Mutations in a minibinder against a Vibrio DUF4198 protein

The starting design was an 85-residue minibinder modelled against a DUF4198 domain-containing protein from Vibrio. All structures and outcomes here were computed, not measured.

Target sequence: MKTLYTTMLATLVFSTAAMASTSTGIKLDVISHVSDQAVVKVTQDGQPLANYPVEIKGLGEQNRMTDENGQLVVSNAAGSGSKYILTVEDAQGQQVSEQVFLKNKRQ

Starting binder: SREEIERIERSLTRLAERYLREHGYYGLDPEVFIFPEEGTVTLYIFTLRPLTEEDERVIAEAAEEVKRVVGVEIFVEHVQYINPQ

Predicted starting complex, target first:
Amino acid sequence: MKTLYTTMLATLVFSTAAMASTSTGIKLDVISHVSDQAVVKVTQDGQPLANYPVEIKGLGEQNRMTDENGQLVVSNAAGSGSKYILTVEDAQGQQVSEQVFLKNKRQ
Amino acid sequence: SREEIERIERSLTRLAERYLREHGYYGLDPEVFIFPEEGTVTLYIFTLRPLTEEDERVIAEAAEEVKRVVGVEIFVEHVQYINPQ
């Protein structure tokens, strides 16, 4: 018999507004997310970081570069929903990370 | 193995889907994901719209159903889709 717990955590984790990081100035924002794809934008002090390296960890991981607008597309190629963690490193070696959960496009 | 985890995730996802459908809810698209290295389980709820108070209550009920089956504390995360530009 399981004891009823009242400790269920409901966590809403979203990044909906651009907030400059006070330590690095780099910000990663999910600007589009539908099903199995997301577009992430990388800015530094409000300016797009074009052609900038982004480390992506997740199923089918690969490192990518932002485009000329500081953006990149993350797509889920896995057979199930998957979490992707994007990390950007500034010139001082400080890191900023963002995560996005992408559904499987189709069964 | 990854295959076994994915099988469990799909089973739990179907459980959440069934619960929501049986209670007359649509527009709440669940997916359960297991993070084995963290030892955590998360119920993701995807929507095209903001959650209402009724949605939050039904989601909490679905999460309790998943918790009963999996036997561990679970996290609930709401993801509202963001349309392409």

The binder's first two strands laid Glu31, Phe33, Tyr44 and Phe46 around target Phe101. Salt bridges joined binder Asp29 to target Lys103 and binder Glu38 to target Lys83. On the first helix, Glu6 hydrogen-bonded to target Ser80, while Tyr81 and Ile82 in the C-terminal loop lay along target residues Val30 to Ser35.

The I74V variant was predicted to bind about as strongly as the start, which remained the incumbent, or best design so far. Loop residue Ile74 had no lasting contact with the target, which may explain why losing a methyl group mattered little, although the variant's pose was uncertain.

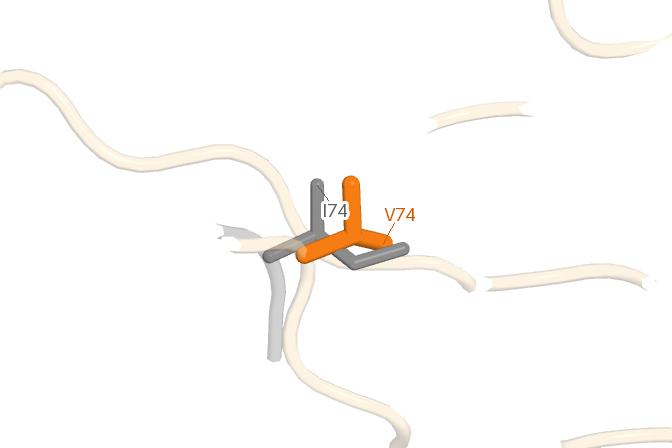
I74V overlaid on the earlier pose, with the old side chain gray, the new one orange and no target residue (blue elsewhere) near enough to draw. Each close-up shows one of several predicted models, with close polar atoms joined by dashes; a bond that most other predictions lack is treated as absent in the text.

Following D29E+E38D+F75R+I82Y, predicted binding was weaker than the incumbent's. The mutations changed the reach of the acids paired with target Lys103 and Lys83, put a ring beside target Ser32, and charged a third-strand position outside the interface. No reliable pose emerged, and no single cause could be assigned.

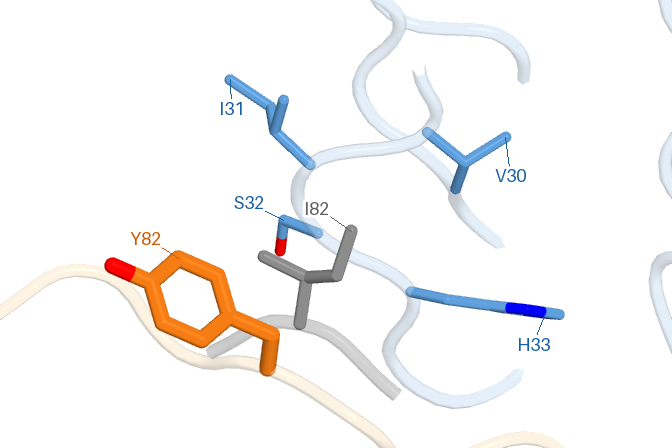
I82Y beside target Val30, Ile31, Ser32 and His33.

Modelled with the target, E9N appeared to be a stronger binder and became the incumbent. On the first helix, Glu9 had only grazed target Ser80, whereas the shorter, neutral Asn9 rested against it and formed a hydrogen bond. The pose shifted, and binder Glu6 and Arg10 gained hydrogen bonds to the backbone of target Gly79. The amide probably let the helix settle against this loop.

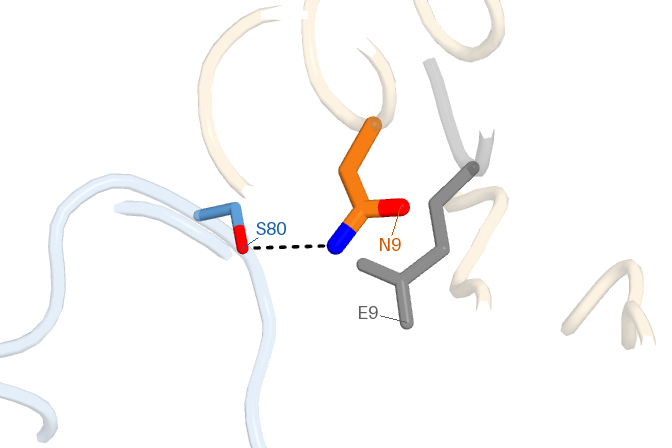
E9N beside target Ser80.

The E6M+P36A+V69I+I82L variant was computed to be a far worse binder than the incumbent and could not be placed reliably. Methionine could not supply Glu6's side-chain hydrogen bond to target Gly79, and leucine reshaped the side chain against target Ser32. These seemed likelier causes than the changes at binder Pro36 and Val69, which had no steady contacts.

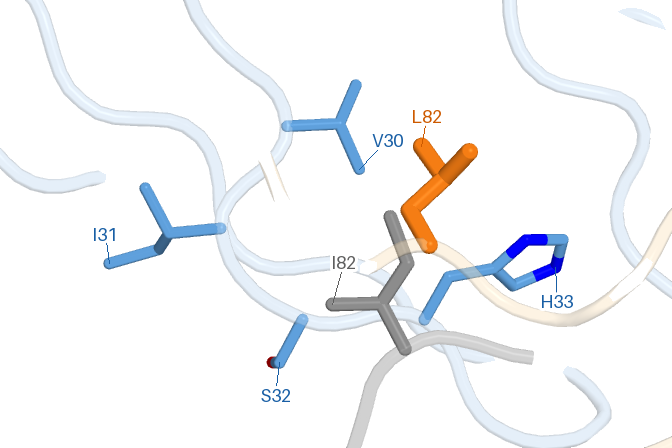
I82L overlaid on the earlier pose, with target Val30 to His33.

Incorporating I82V was expected to reduce affinity sharply. Ile82 had rested on target Ser32 while its backbone paired with that of target His33. Valine keeps the branching but loses a carbon, so that extra packing may have held the loop in place. The model gave no dependable pose to confirm this.

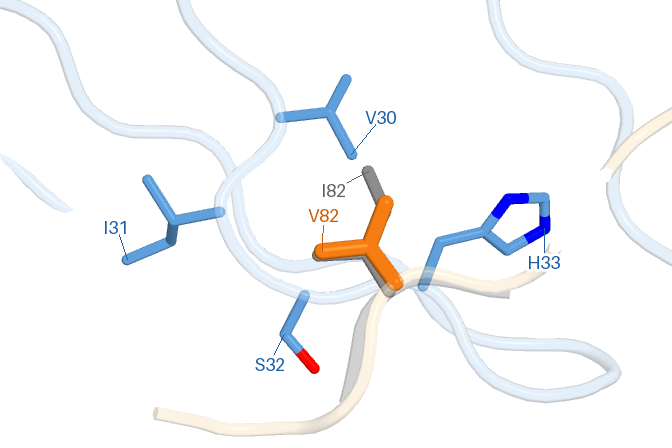
I82V beside target Val30 to His33.

F46W was predicted to bind far more weakly than the incumbent. On the second strand, Phe46 had fitted against target His33, Phe101 and Lys103. The larger indole may have crowded that space, though its placement was unresolved.

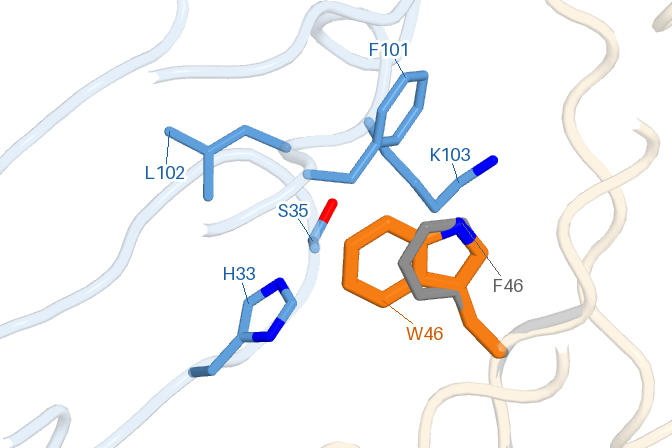
F46W overlaid on the earlier pose, near target His33, Phe101 and Lys103.

After N9E+F35D+P36A+I82L, modelled binding was weaker. Restoring Glu9 lost the hydrogen bond to target Ser80, and the shifted pose lost both bonds to target Gly79. Binder Asp35 formed a salt bridge with target Lys83, Leu82 kept the backbone pairing with target His33, and Ala36 stayed out of contact. The helix losses plausibly contributed, since they undid the gains from E9N.

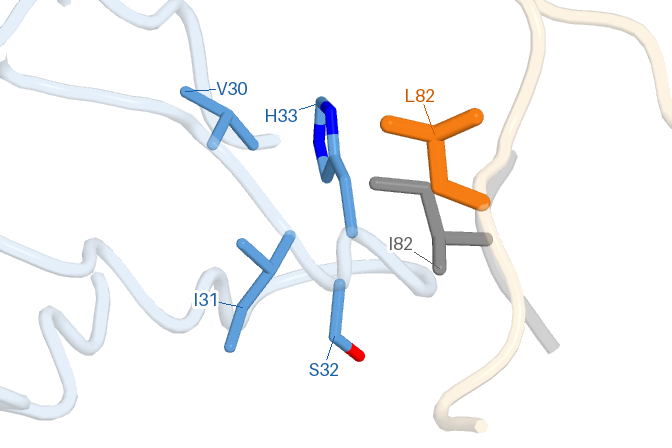
I82L with target Val30 to His33, the old binder overlaid on the new pose.

In the model, E31L appeared to be a far weaker binder, with no settled pose. Glu31, on the first strand, had hydrogen-bonded to the backbone of target Gly81, touched target Phe101 and formed a salt bridge with target Lys103. Leucine could offer only the packing, suggesting that the polar contacts mattered.

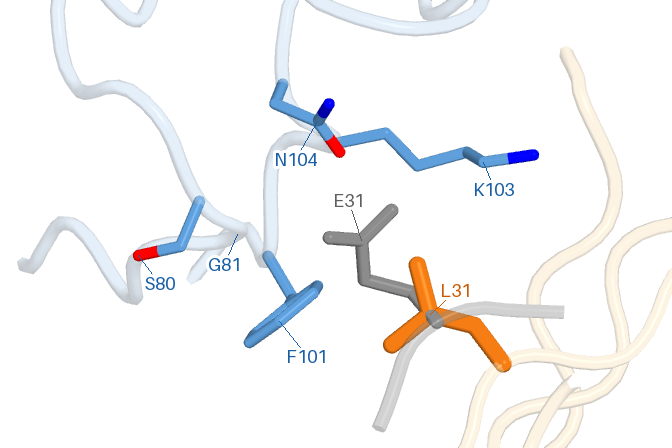
E31L among target Ser80, Gly81, Phe101, Lys103 and Asn104.

R2Y+N9T+F33D+F46M was a far worse binder than the incumbent by prediction. It removed two rings from around target Phe101, replaced the amide bonded to target Ser80 and altered the residue touching target Leu59. Lost aromatic packing was one possible cause, but no trustworthy pose was obtained.

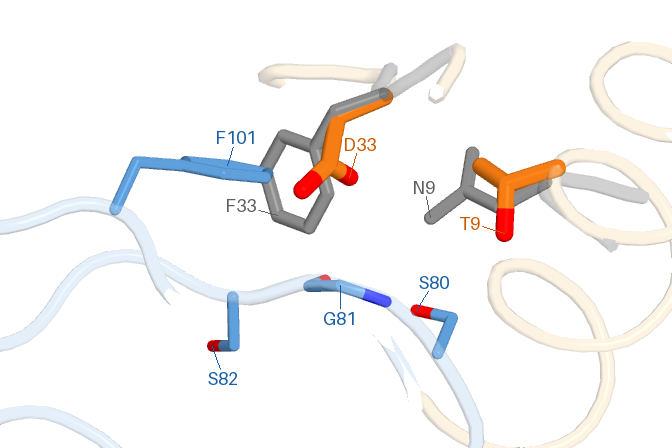
F33D and N9T overlaid on the earlier pose, with target Ser80, Gly81, Ser82 and Phe101.

Introducing P30L was expected to lower affinity greatly. The backbone of Pro30, in the first strand, had hydrogen-bonded to target Lys103. Proline restricts backbone rotation and may have held that bond and neighbouring Glu31 in position. The leucine variant's placement was uncertain.

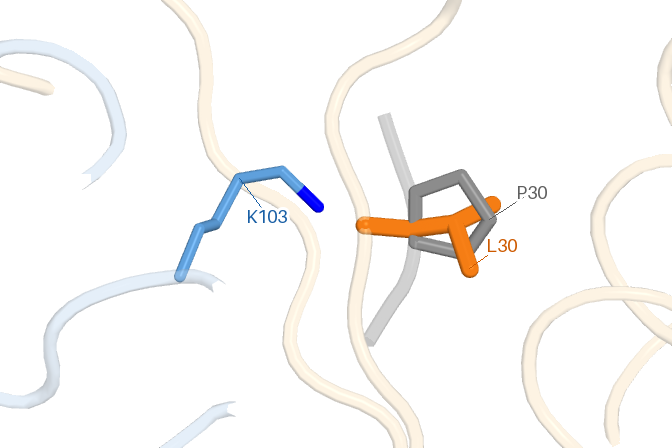
P30L overlaid on the earlier pose, with target Lys103.

R2V+E6L+E31N+F33V was predicted to bind far more weakly than the incumbent and had no clear pose. It removed the acids that met target Gly79, Gly81 and Lys103, and shrank the side chains against target Leu59 and Phe101. Polar and nonpolar losses could not be separated.

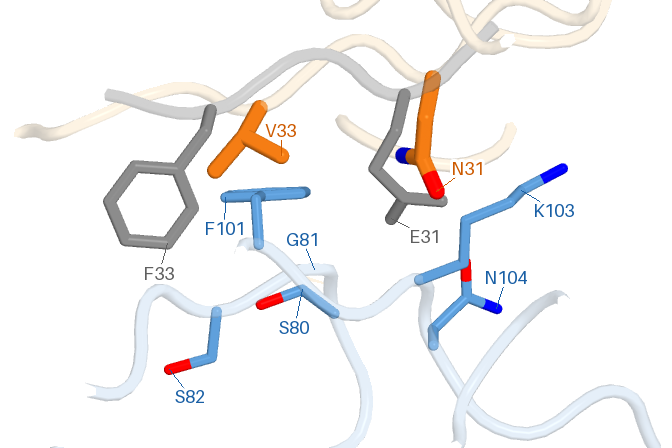
E31N and F33V near target Gly81, Ser82, Phe101 and Lys103.

Following I82N, computed binding was much weaker and the pose unresolved. Asparagine could in principle keep the backbone bond to target His33, so the result suggested, as I82V had, that isoleucine's nonpolar bulk mattered against target Ser32.

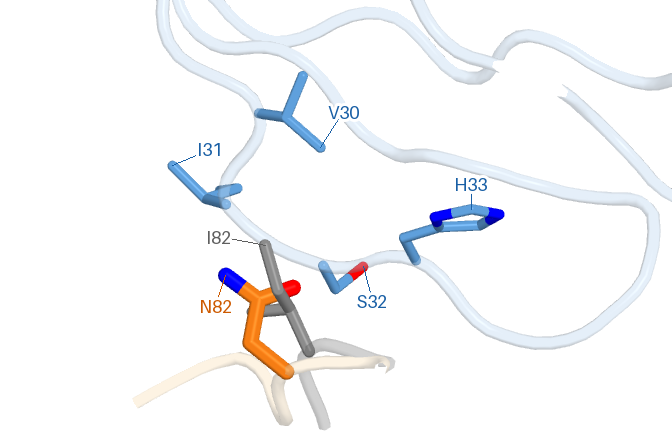
I82N overlaid on the earlier pose, with target Val30 to His33.

The modelled F33D+F35D+I82L+N83L variant appeared far weaker as a binder. Two first-strand rings, facing target Phe101 and Lys83, became acids, and two loop residues near target Ser32 became leucines. A charge against target Phe101 was probably costly, but without a reliable pose this remained an inference.

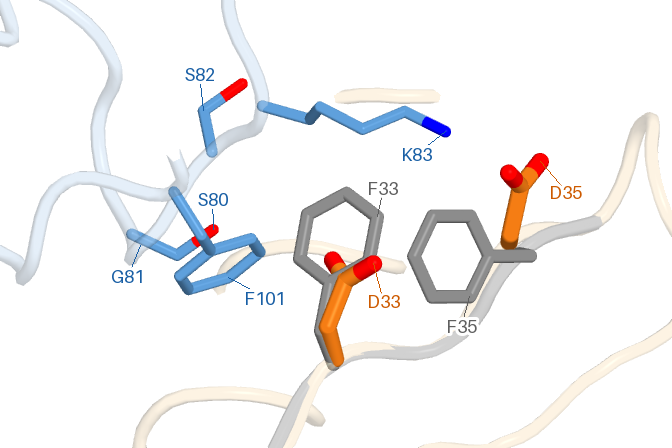
F33D and F35D overlaid on the earlier pose, with target Ser80 to Lys83 and Phe101.

R2Y was computed to be about as good a binder as the incumbent and was not kept. The first helix lost its contact with target Leu59, and binder Pro84 lost its contact with target Ser32. Both apparently contributed little.

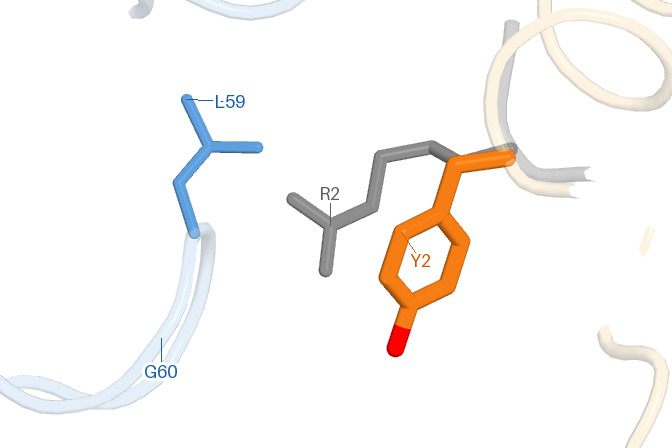
R2Y near target Leu59 and Gly60.

Incorporating F35D was predicted to boost affinity, and it joined E9N in the incumbent. Phe35 had merely leaned on target Lys83, whereas Asp35 formed a salt bridge with it, and in the shifted pose binder Glu38 did too. Matching the lysine's charge seemingly outweighed the packing that binder Arg10, Phe33 and Phe46 lost on target Ser80, Gly81 and His33, respectively. Accompanying mutations had presumably masked this benefit earlier.

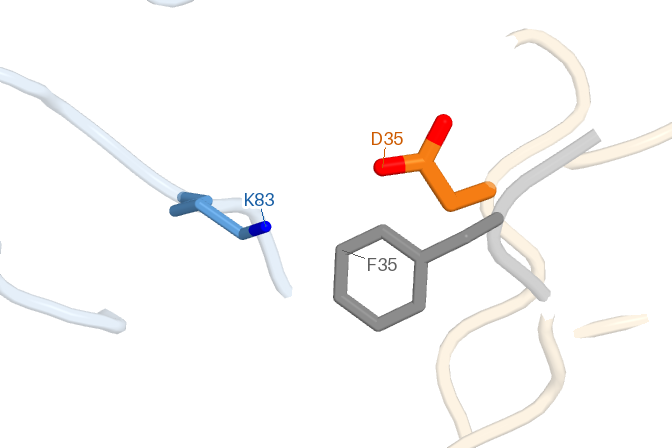
F35D beside target Lys83.

F46D was predicted to bind about as strongly as the incumbent and was not carried forward. Asp46 lost contact with target Phe101 but stayed against target Lys103, whose positive charge may have compensated, although no salt bridge appeared. Taken with F46W, tested on an earlier incumbent, this suggested that the position tolerated shrinking better than enlargement.

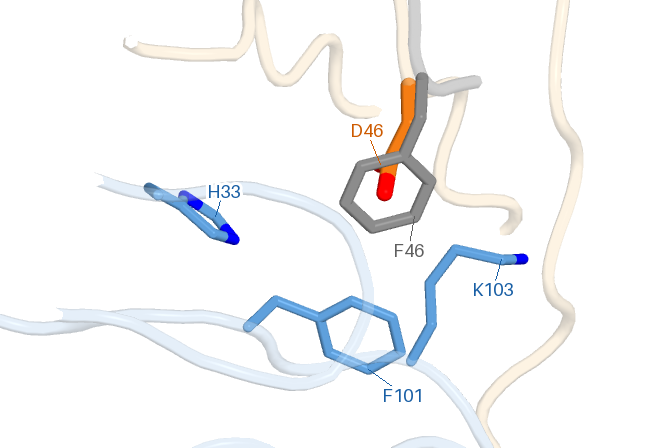
F46D near target His33, Phe101 and Lys103.

After D29P+E31N+E38D+N83F, modelled binding was far weaker, with no dependable pose. Both acids paired with target Lys103 were gone, one paired with target Lys83 was shortened, and a peripheral loop residue gained a ring. Lost charge pairing or strand distortion by proline could each have contributed.

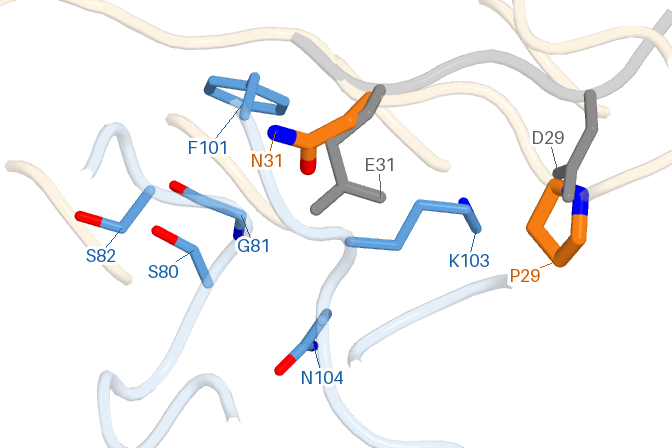
E31N and D29P overlaid on the earlier pose, near target Gly81, Phe101, Lys103 and Asn104.

E6Q+N9L+F33T+I82S appeared in the model to be a much weaker binder and could not be positioned reliably. It altered three patches at once: the helix against target Gly79 and Ser80, the ring against target Phe101, and the loop against target Ser32. The small, polar Ser in binder position 82 fitted the earlier pattern there, but its effect was not isolated.

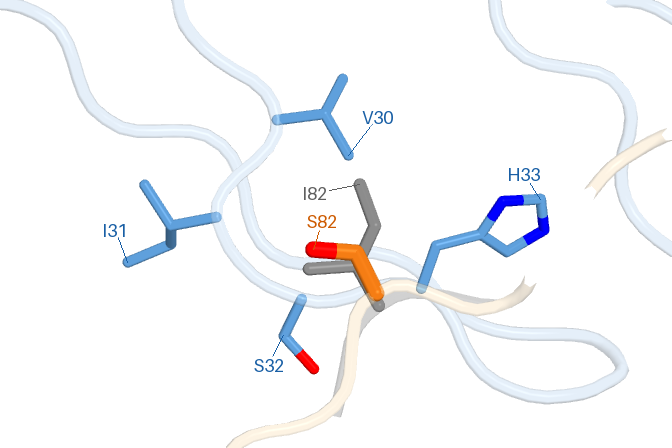
I82S overlaid on the earlier pose, with target Val30 to His33.

E6D+D29L+Y44H+N83L was computed to be a better binder and became the incumbent. The shorter Asp6 kept the hydrogen bond to target Gly79 and added one to target Ser80. His44 preserved ring contact with target Phe101, Leu29 gave up the salt bridge to target Lys103, and Leu83 only brushed the target. Binder Glu31 gained packing against target Asn104, while Arg2 left target Leu59. The new hydrogen bond may have helped, but the gain belonged to the set.

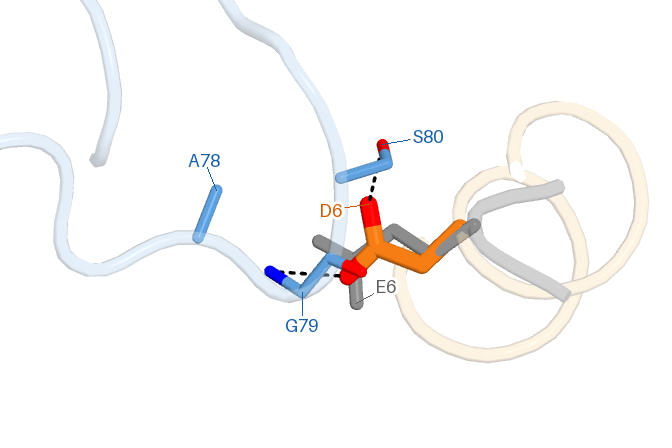
E6D beside target Ala78, Gly79 and Ser80.

The best design overall carried E6D+E9N+D29L+F35D+Y44H+N83L. Its predicted binding was far better than the start's, and its interface was modelled with confidence.

Final binder: SREEIDRINRSLTRLAERYLREHGYYGLLPEVFIDPEEGTVTLHIFTLRPLTEEDERVIAEAAEEVKRVVGVEIFVEHVQYILPQ

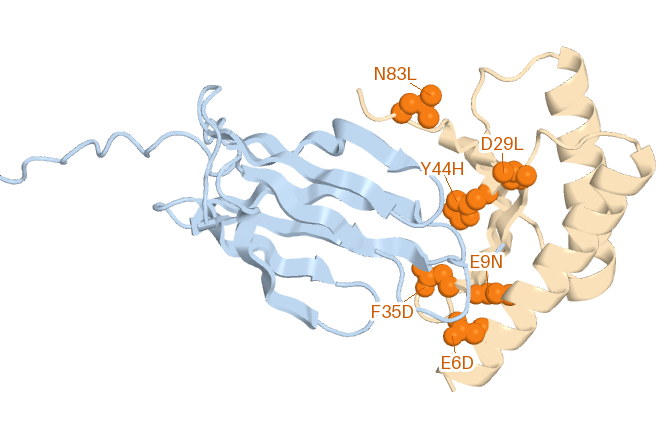
The final complex, with the target pale blue, the binder pale orange and side chains differing from the start as orange spheres.

The predictions favored short polar side chains facing the target's Gly79 and Ser80 loop: Asn9 most clearly and possibly Asp6, with Arg10 adding a hydrogen bond. They favored acids at the target's lysines, with Asp35 and Glu38 meeting Lys83, and Glu31 linking Lys103 to nearby target backbone. Binder Phe33, His44 and Phe46 covered target Phe101, although Phe46 could give way to aspartate and Phe33 was never tested alone. Along target Ser32 to Ser35, the binder's Tyr81 and Ile82 supplied packing and hydrogen bonds, with isoleucine preferred at 82. The changes to avoid were a smaller or polar residue at 82, tryptophan at 46, and leucine in place of Pro30 or Glu31.